# Mutating a nanobody against a haloacid dehalogenase-like hydrolase

The surface covered by this nanobody combined hydrophobic side chains on helices with neighbouring loops rich in aspartate and glutamate. It belonged to a haloacid dehalogenase-like hydrolase from Rhodospirillales. All structures and binding outcomes here were computed, and none was measured.

Target: METSPLSDPAPRTRLTPPLLPTLSPDSPVSGPAAAAPPVCGPSGVAFFDFDGTLIHGDSLPMFVGEVIGRRRAALALADAIRSAMHRHVRGRGPGCDFPGSVKAIYLKRTLRGLPVADALAAAERMIPRVRWHQPMLEVLKEHRRQGRRVVVATGALDLYMPALLRGLEVDDLLATGMEVVDGKLTGRLSTANCVRLDKAERVTAWIAGNGPVAATWGYGNHPSDLPMLALMHKGEVIRIRRRSNRR

Starting nanobody: EVQLVESGGGLVQPGGSLTLSCAASGFRGIILKMAWYRQAPGKKRELVAGILSTGITEYMDSVKGRFTISRDNAKNSVYLQMNSLRAEDTAVYYCAASTRYSGLLGPPFDYWGQGTLVTVSS

A model of the two together, with the target as the first chain:
């Protein structure tokens, strides 16, 4: 099974002292004696897609399965596909892509009205069901060992991604946000869907706000991540299998 | 409108206890992490304790074992139970929240309360 990605002592999470605005952290350094080691310039950053890259399969139906049951989640997905197809054939699609239309219908039909606390509990129940792509986890750990920042950029939801990232040393998450009103999900997004061109835009903004960076690596799938991967100094397409991934 | 409202501050003798509360309202997204900061006169604001939506917690070293942070996701509230208080714990305590994931101790926090004063004095 997956071993924790780190055995390293340094969760960064530490107890860093005051965090506003963040700058350099912490304790180790003004260490006496040591003249600060020379800074070799800004470290690089690695961007990882999640579904079909860090995990096998698709996280959203898994999450919905924890909310309403796996059978109902599967039926709702089929219904969303049928509804999106019907709208597309009649030329009444909302101007968004077909997968985006399916997702919007699916979220509205399955998550509208869900209390946030219940969504967070469902996210916790996902954790043991995740099928990690071990070779990609090793790639992620190697970037960490080499001092690079790690960012996950995904169409998956901010509702459940933090639970799934527990135990990974991920510095930032660029995810699809869900709208909340009065403690309940509306079923609508609070951000653009973080895929394709919108994901590339989010990555570009991240680099601009967190630079300078010495180099960028990207890992994602074909074709949806090609815009993000085109921004990278070293982009890699990961061959993925569908939800019924076999070994 | 987004608001963070602290309560529970006050005067307490050394060795005493207080519980701070912070209620969050008006947020349009998920509050992914919450924290307590404090600022003593003449000093920089410092992180006291943080808690993620997952329940994972972290504490500054000087409060470990004495303070406990907790949150109630249904009420969007965070609490700081402070025990064995010392004079050096005297400060204004601030509630902070973020709707962004940025690592367990990574800034930033985009939303702040107005603070509640804790005075530890004989």
């Amino acid at each position: 099974m997956e071993t924790s990605p780190l055995s390293d002592p340094a969760p960064r999470t530490r107890l860093t002292p005051p965090l506003l605005p963040t700058l350099s952290p912490d304790s180790p350094v003004s260490g006496p004696a040591a003249a600060a080691p020379p800074v070799c310039g800004p470290s690089g950053v690695a961007f990882f897609d999640f579904d079909g890259t860090l995990i096998h399969g698709d996280s959203l139906p898994m999450f919905v399965g924890e909310v309403i049951g796996r059978r109902r989640a599967a039926l709702a997905l089929a219904d969303a596909i049928r509804s999106a197809m019907h709208r597309h054939v009649r030329g009444r699609g909302p101007g968004c892509d077909f997968p985006g239309s399916v997702k919007a219908i699916y979220l509205k039909r399955t998550l509208r009205g869900l209390p946030v606390a219940d969504a967070l509990a469902a996210a916790e129940r996902m954790i043991p069901r995740v099928r990690w792509h071990q070779p990609m986890l090793e790639v992620l750990k190697e970037h960490r060992r080499q001092g690079r920042r790690v960012v996950v950029a995904t169409g998956a939801l901010d509702l459940y991604m933090p639970a799934l990232l527990r135990g990974l040393e991920v510095d930032d998450l660029l995810a699809t946000g869900m709208e909340v009103v009065d403690g309940k999900l509306t079923g609508r997004l609070s951000t653009a869907n973080c895929v394709r061109l919108d994901k590339a835009e989010r990555v570009t903004a991240w680099i601009a706000g967190n630079g300078p960076v010495a180099a960028t690596w990207g890992y994602g799938n074909h074709p949806s991540d090609l815009p993000m991967l085109a921004l990278m100094h070293k982009g890699e397409v990961i061959r993925i299998r569908r939800r019924s991934n076999r070994r | 409108e987004v608001q963070l409202v602290e309560s529970g501050g006050g005067l307490v003798q050394p060795g005493g206890s207080l519980t701070l509360s912070c209620a969050a309202s008006g947020f349009r997204g998920i509050i992914l992490k919450m924290a307590w900061y404090r600022q003593a006169p003449g000093k920089k604001r410092e992180l006291v304790a943080g808690i993620l939506s997952t329940g994972i917690t972290e504490y500054m070293d000087s409060v470990k074992g004495r303070f406990t942070i907790s949150r109630d996701n249904a009420k969007n509230s965070v609490y700081l139970q402070m025990n064995s208080l010392r004079a050096e714990d005297t400060a204004v305590y601030y509630c902070a929240a973020s709707t962004r994931y940025s690592g367990l101790l990574g800034p930033p926090f985009d939303y702040w309360g107005q603070g509640t004063l804790v005075t530890v004095s004989s």

Initially, the binder's Ile30 (CDR1) and Tyr101 (CDR3) rested on two largely hydrophobic patches, while CDR2 lay against the helices. Each mutant was compared with the baseline, meaning the best design up to that point.

## Ile56→Gly, Glu58→Asn, Ser102→His, Leu105→Met

Ile56 in CDR2 leaned on target Arg166, Ser102 in CDR3 grazed Asp171 and Asp172, and the other two made no lasting contact. Predicted binding was weaker. In a shifted pose, His102 met target Asp172, but Gly56 lost Arg166. Removing that packing and loosening CDR2 may have outweighed the gain.

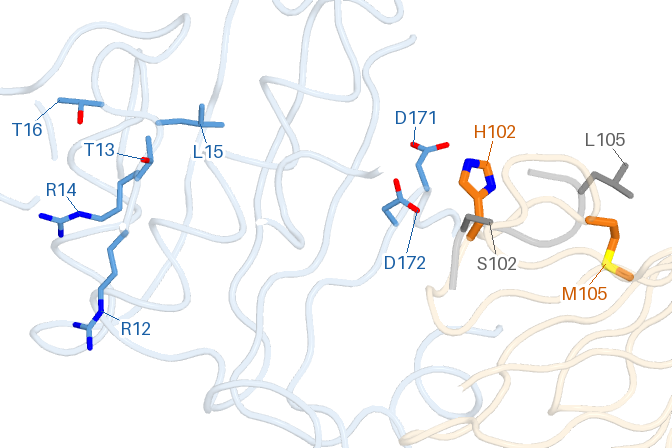
Ser102→His and Leu105→Met with target residues including Asp171 and Asp172 (old side chains gray, new orange, target blue). In every panel, a dashed line is a polar contact in that particular model; the text follows the consensus of the predictions, so the two can differ.

## Tyr101→Ser, Leu105→Thr

Tyr101 lay across target Pro162, Leu165, Val170, Asp172 and Leu173, whereas Leu105 had no steady partner. Predicted affinity fell sharply, and the model could not place the nanobody reliably. Serine cannot cover the area of an aromatic ring, which was the likeliest cause.

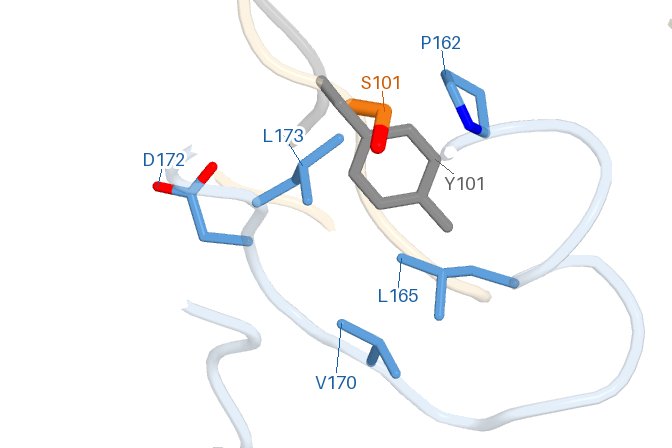
Tyr101→Ser with target Pro162, Leu165, Val170, Asp172 and Leu173.

## Thr54→Asn, Glu58→Val, Tyr59→Arg

Of these CDR2 residues, only Thr54 engaged the target, at Pro162 and Ala163. By the model, this mutant was far less likely to bind. The nanobody moved, leaving Asn54 just brushing those residues, Glu124 and Arg166. Val58 and Arg59 made no stable contact, so any harm from them was presumably indirect.

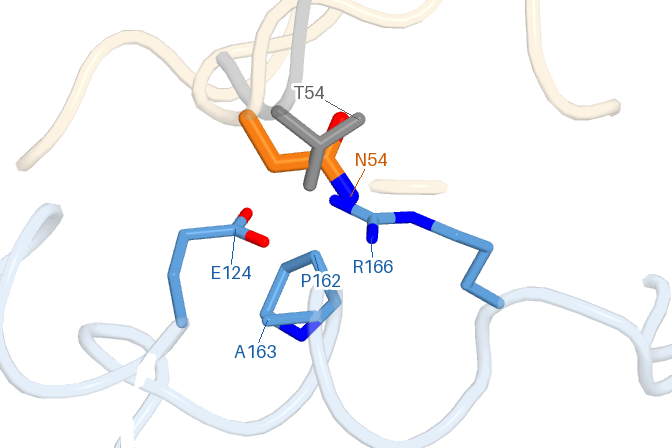
Thr54→Asn with target Glu124, Pro162, Ala163 and Arg166.

## Ile30→Ser, Leu105→Thr, Pro107→Glu

Ile30 nestled among target Val116, Asp158, Leu159 and Val180, while both CDR3 residues were unengaged. The mutations were predicted to destabilize the complex severely, and no dependable pose emerged. A small polar serine probably left this greasy patch unfilled, although its effect was not isolated.

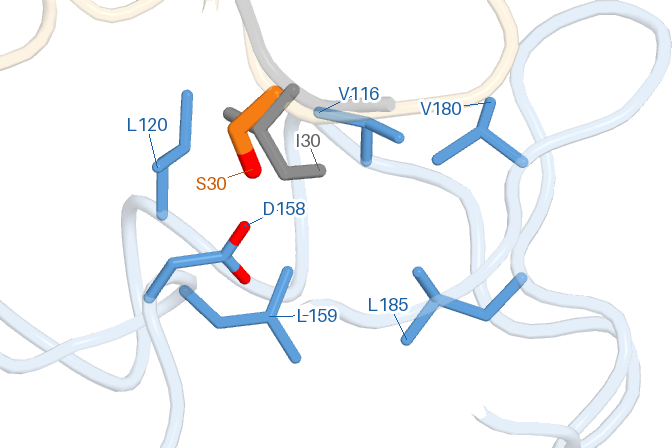
Ile30→Ser laid onto the earlier pose, with target Val116, Asp158, Leu159 and Val180.

## Tyr101→Phe, Ser102→Tyr, Leu105→Asn, Pro107→Phe

Tyr101 covered the patch around target Leu165, Ser102 skimmed the adjacent aspartates, and the others lacked partners. Modelled binding was much weaker. Without a trustworthy pose, the lost hydroxyl, the added bulk and an altered CDR3 shape all remained possible causes.

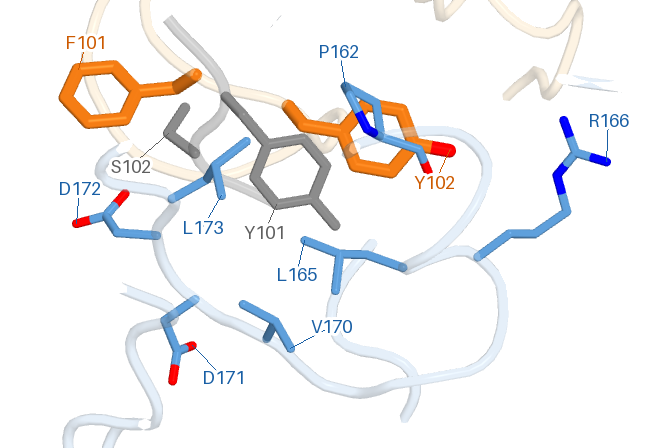
Tyr101→Phe and Ser102→Tyr laid onto the earlier pose, with target Leu165, Asp171 and Asp172.

## Thr54→Asn, Leu104→Arg

Thr54 sat against target Pro162 and Ala163, and Leu104 in CDR3 touched nothing consistently. Predicted affinity increased, and this mutant became the baseline.

In the adjusted pose, Asn54 packed against target Pro162 and hydrogen-bonded to its backbone, while its own backbone bonded to Arg166. Binder Arg28 gained a salt bridge to target Glu179. Arg104 found no steady partner, but replacing an apparently exposed leucine with a positive charge may have suited the acidic surface. Asn54 had also appeared in a much poorer mutant, so its value seemed to depend on context.

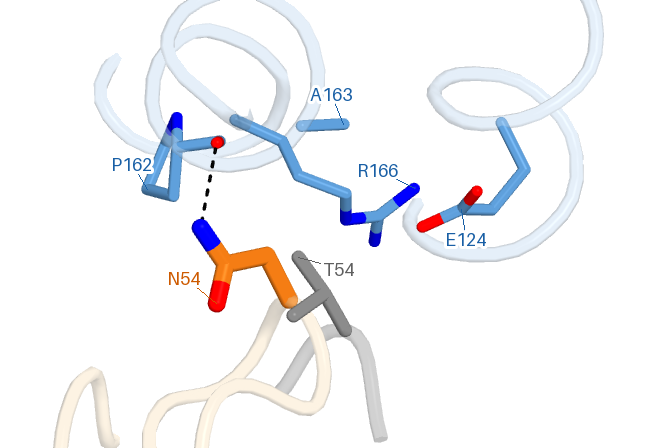
Thr54→Asn with target Pro162, Ala163 and Arg166.

## Gly29→Asp, Asn54→Arg

Gly29 in CDR1 lightly touched target Met178 and Val180, and Asn54 held its two hydrogen bonds. Computed affinity dropped steeply. The pose changed, with Asp29 bonding to target Ser190 and Arg54 pairing with Glu124. However, each also approached a like charge, target Asp158 and Arg166 respectively. Repulsion and the loss of Asn54's bonds plausibly dominated.

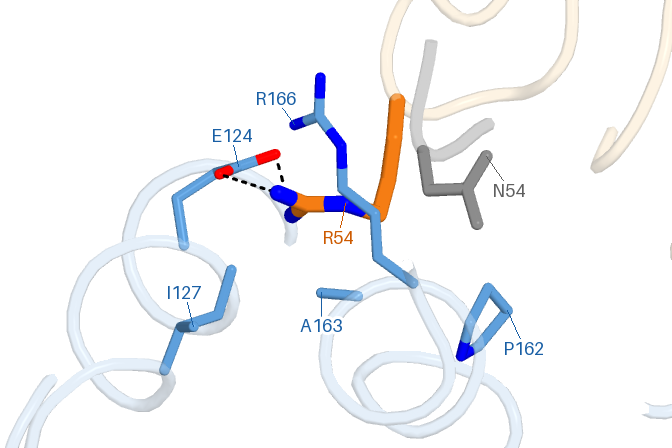
Asn54→Arg with target Glu124, Ala163 and Arg166.

## Ser53→Asp, Asn54→Pro, Tyr101→Arg, Ser102→Tyr

Ser53, Asn54 and Tyr101 all bordered target Pro162, while Ser102 grazed Asp171 and Asp172. Binding became far less likely in the model, which settled on no convincing pose. Charge on the hydrophobic patch, or a proline constraining CDR2, could have been responsible.

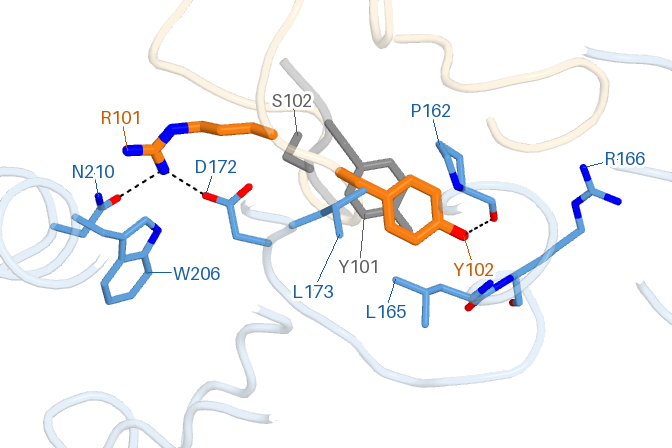
Tyr101→Arg and Ser102→Tyr with target Pro162, Leu165, Asp172 and Leu173.

## Arg28→Ser, Ser53→Gly

Arg28 in CDR1 paired with target Glu179 and bonded backbone to backbone with Val180; Ser53 just reached Pro162. Predicted binding weakened greatly. Ser28 kept the backbone bond without the salt bridge, and Gly53 lost contact. These losses did not clearly explain so large a drop, and extra CDR2 flexibility may have contributed.

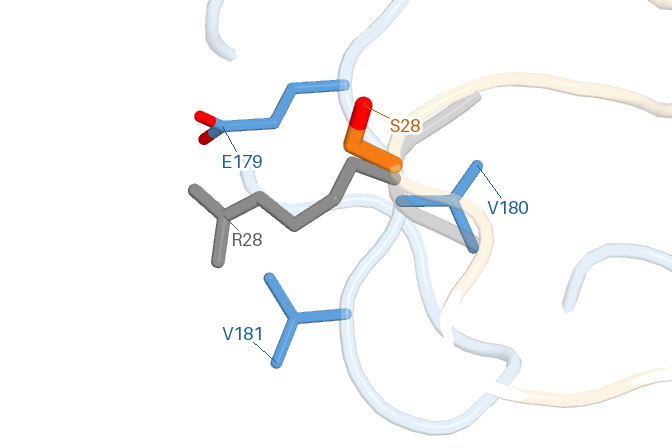
Arg28→Ser with target Glu179, Val180 and Val181.

## Gly29→Met, Ser53→Ile, Asn54→Leu, Tyr101→Phe

Gly29 and Ser53 made glancing contacts, whereas Asn54 and Tyr101 both pressed on target Pro162. The modelled complex was strongly destabilized. All the new side chains found packing, but Leu54 lacked asparagine's hydrogen bonds and Phe101 missed target Leu165. Binder Ile30 also slipped off target Val180, suggesting that the new packing displaced a better fit.

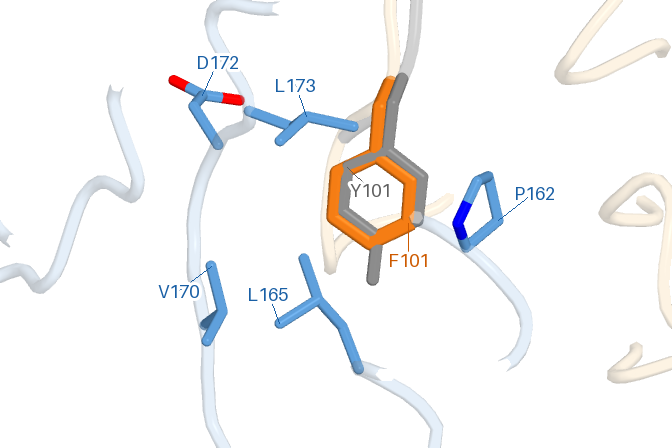
Tyr101→Phe with target Pro162, Leu165, Asp172 and Leu173.

## Leu32→Tyr, Gly55→Ala, Gly103→Ile

Leu32 in CDR1 rested on target Asp158, Gly55 brushed Arg166, and Gly103 in CDR3 shared a backbone hydrogen bond with Asp171. A large decrease in predicted affinity followed. Tyr32 reached target Pro162 and Ile103 met Glu169 and Val170, but the backbone bond disappeared, as did binder Ile30's contact with target Val180. The added bulk may have pushed the loops out of register.

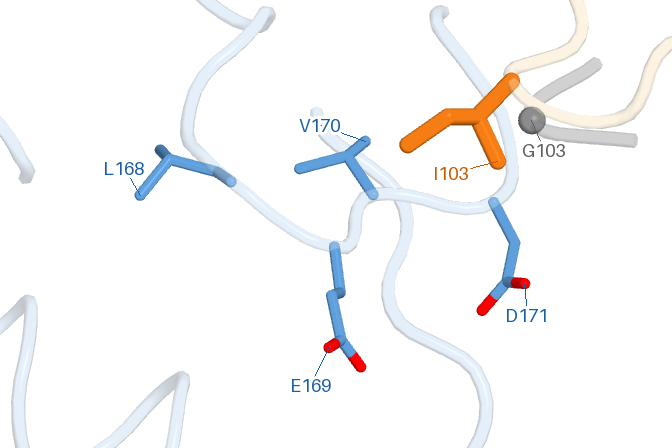
Gly103→Ile with target Glu169, Val170 and Asp171, the old binder laid onto the new pose.

## Phe27→Gln, Gly55→Glu, Ser102→Asn

These residues, one per CDR, only skimmed the target: Phe27 at Val180, Gly55 at Arg166, and Ser102 at Asp171 and Asp172. Computed binding was weaker. The pose shifted and Gln27 settled against target Val180, while Glu55 formed no salt bridge. The contacts offered no clear explanation.

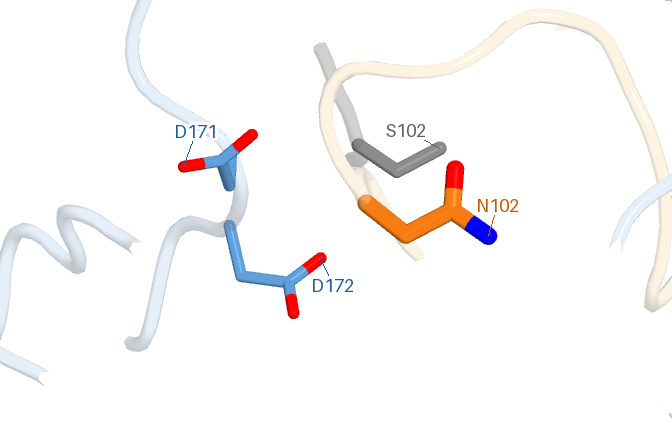
Ser102→Asn with target Asp171 and Asp172.

## Arg28→Thr, Asn54→Val, Gly103→Arg

Arg28 engaged target Glu179 and Val180, Asn54 held Pro162 and Arg166, and Gly103 bonded to Asp171. Predicted affinity was essentially unchanged, so the baseline stayed. All three positions kept the hydrogen bonds made by their own backbones. Arg103 added packing and a bond to target Leu168's backbone, perhaps offsetting the lost Glu179 salt bridge and Pro162 hydrogen bond.

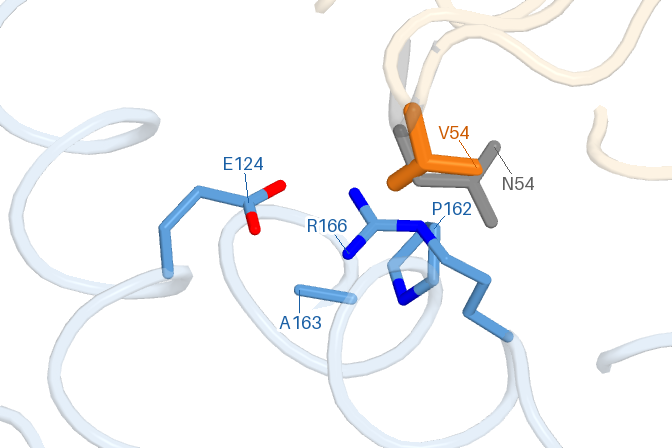
Asn54→Val with target Pro162, Ala163 and Arg166.

## Arg28→Thr, Ile31→Val, Ile56→Thr, Gly103→Arg

Arg28 held target Glu179 and Val180, Ile31 had no steady contact, Ile56 grazed Arg166, and Gly103 bonded to Asp171. Predicted binding was stronger, and all four mutations entered the baseline.

The pose shifted, but Thr28 and Arg103 preserved both backbone bonds. Arg103 also lay along target Glu169, Val170 and Asp171, forming a salt bridge with the last despite nearby target Arg144. A long, positive side chain plausibly suited this acidic loop. Val31 and Thr56 added no contacts, though indirect contributions remained possible.

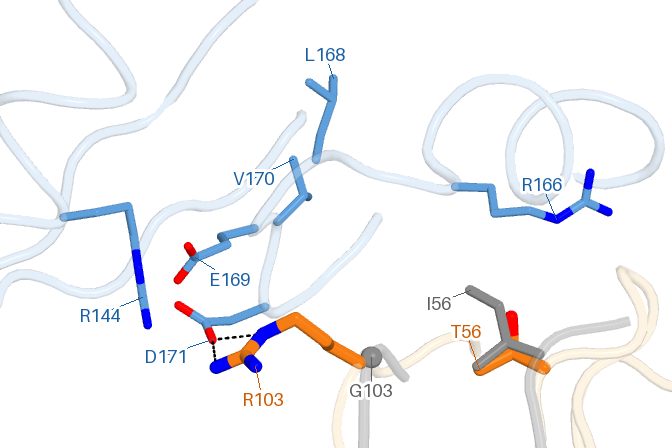
Gly103→Arg and Ile56→Thr with target Arg144, Arg166, Glu169 and Asp171.

## Ser53→Ile, Leu105→Pro

Ser53 now sat against Leu120 on a target helix, and Leu105 remained unengaged. The model rated this mutant less likely to bind. Ile53 spanned target Leu120 and Pro162, but binder Leu32 lost target Asp158 and framework Asn73 lost target Ala117. Proline may also have restricted CDR3 unfavorably.

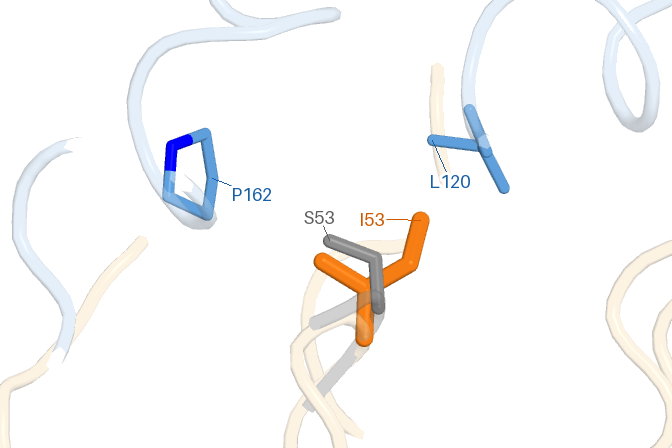
Ser53→Ile with target Leu120 and Pro162.

## Ser53→Ile, Pro107→Ala, Phe109→Tyr

Ser53 touched target Leu120, while Pro107 and Phe109 in CDR3 had no lasting partners. These mutations were predicted to stabilize the complex and were kept.

Ile53 again spanned target Leu120 and Pro162, this time with binder Leu32 still engaged. In the shifted pose, binder Ser102 bonded to target Asp172 and Arg104 packed against target Arg149 despite their like charges, although Arg103 lost its salt bridge. Because Ile53 also occurred in the preceding mutant, the different outcomes probably arose in CDR3.

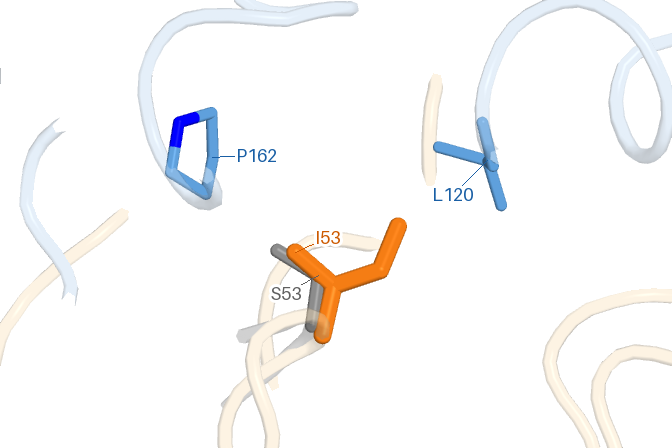
Ser53→Ile with target Leu120 and Pro162, the old binder laid onto the new pose.

## What this target wanted from a binder

That last mutant was the best overall, with far stronger predicted binding than the starting nanobody.

Final nanobody: EVQLVESGGGLVQPGGSLTLSCAASGFTGIVLKMAWYRQAPGKKRELVAGILINGTTEYMDSVKGRFTISRDNAKNSVYLQMNSLRAEDTAVYYCAASTRYSRRLGAPYDYWGQGTLVTVSS

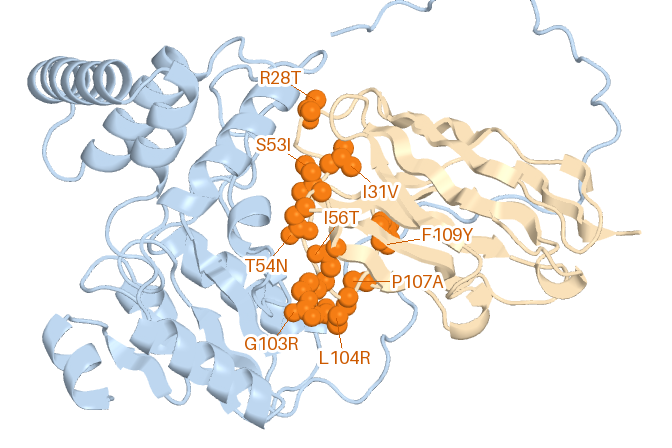
The final complex, with the target pale blue, the binder pale orange and side chains changed from the start as orange spheres.

The predictions favored two hydrophobic anchors: aliphatic Ile30 against target Val116, Leu159 and Val180, and aromatic Tyr101 against Pro162, Leu165 and Leu173. They also favored backbone hydrogen bonds from binder positions 28 and 103 to target Val180 and Asp171. Threonine sufficed at 28, while arginine at 103 added packing along the acidic loop. In CDR2, the preferred combination was hydrophobic Ile53 beside hydrogen-bonding Asn54. Since mutations always came in groups, these preferences were inferences.

The predictions argued against serine at either anchor, charges at 29 and 54 that faced like charges, new glycines in CDR2, and larger residues at 102. Every mutant that replaced Leu105 also fared worse, so a position without target contacts was not necessarily free to change.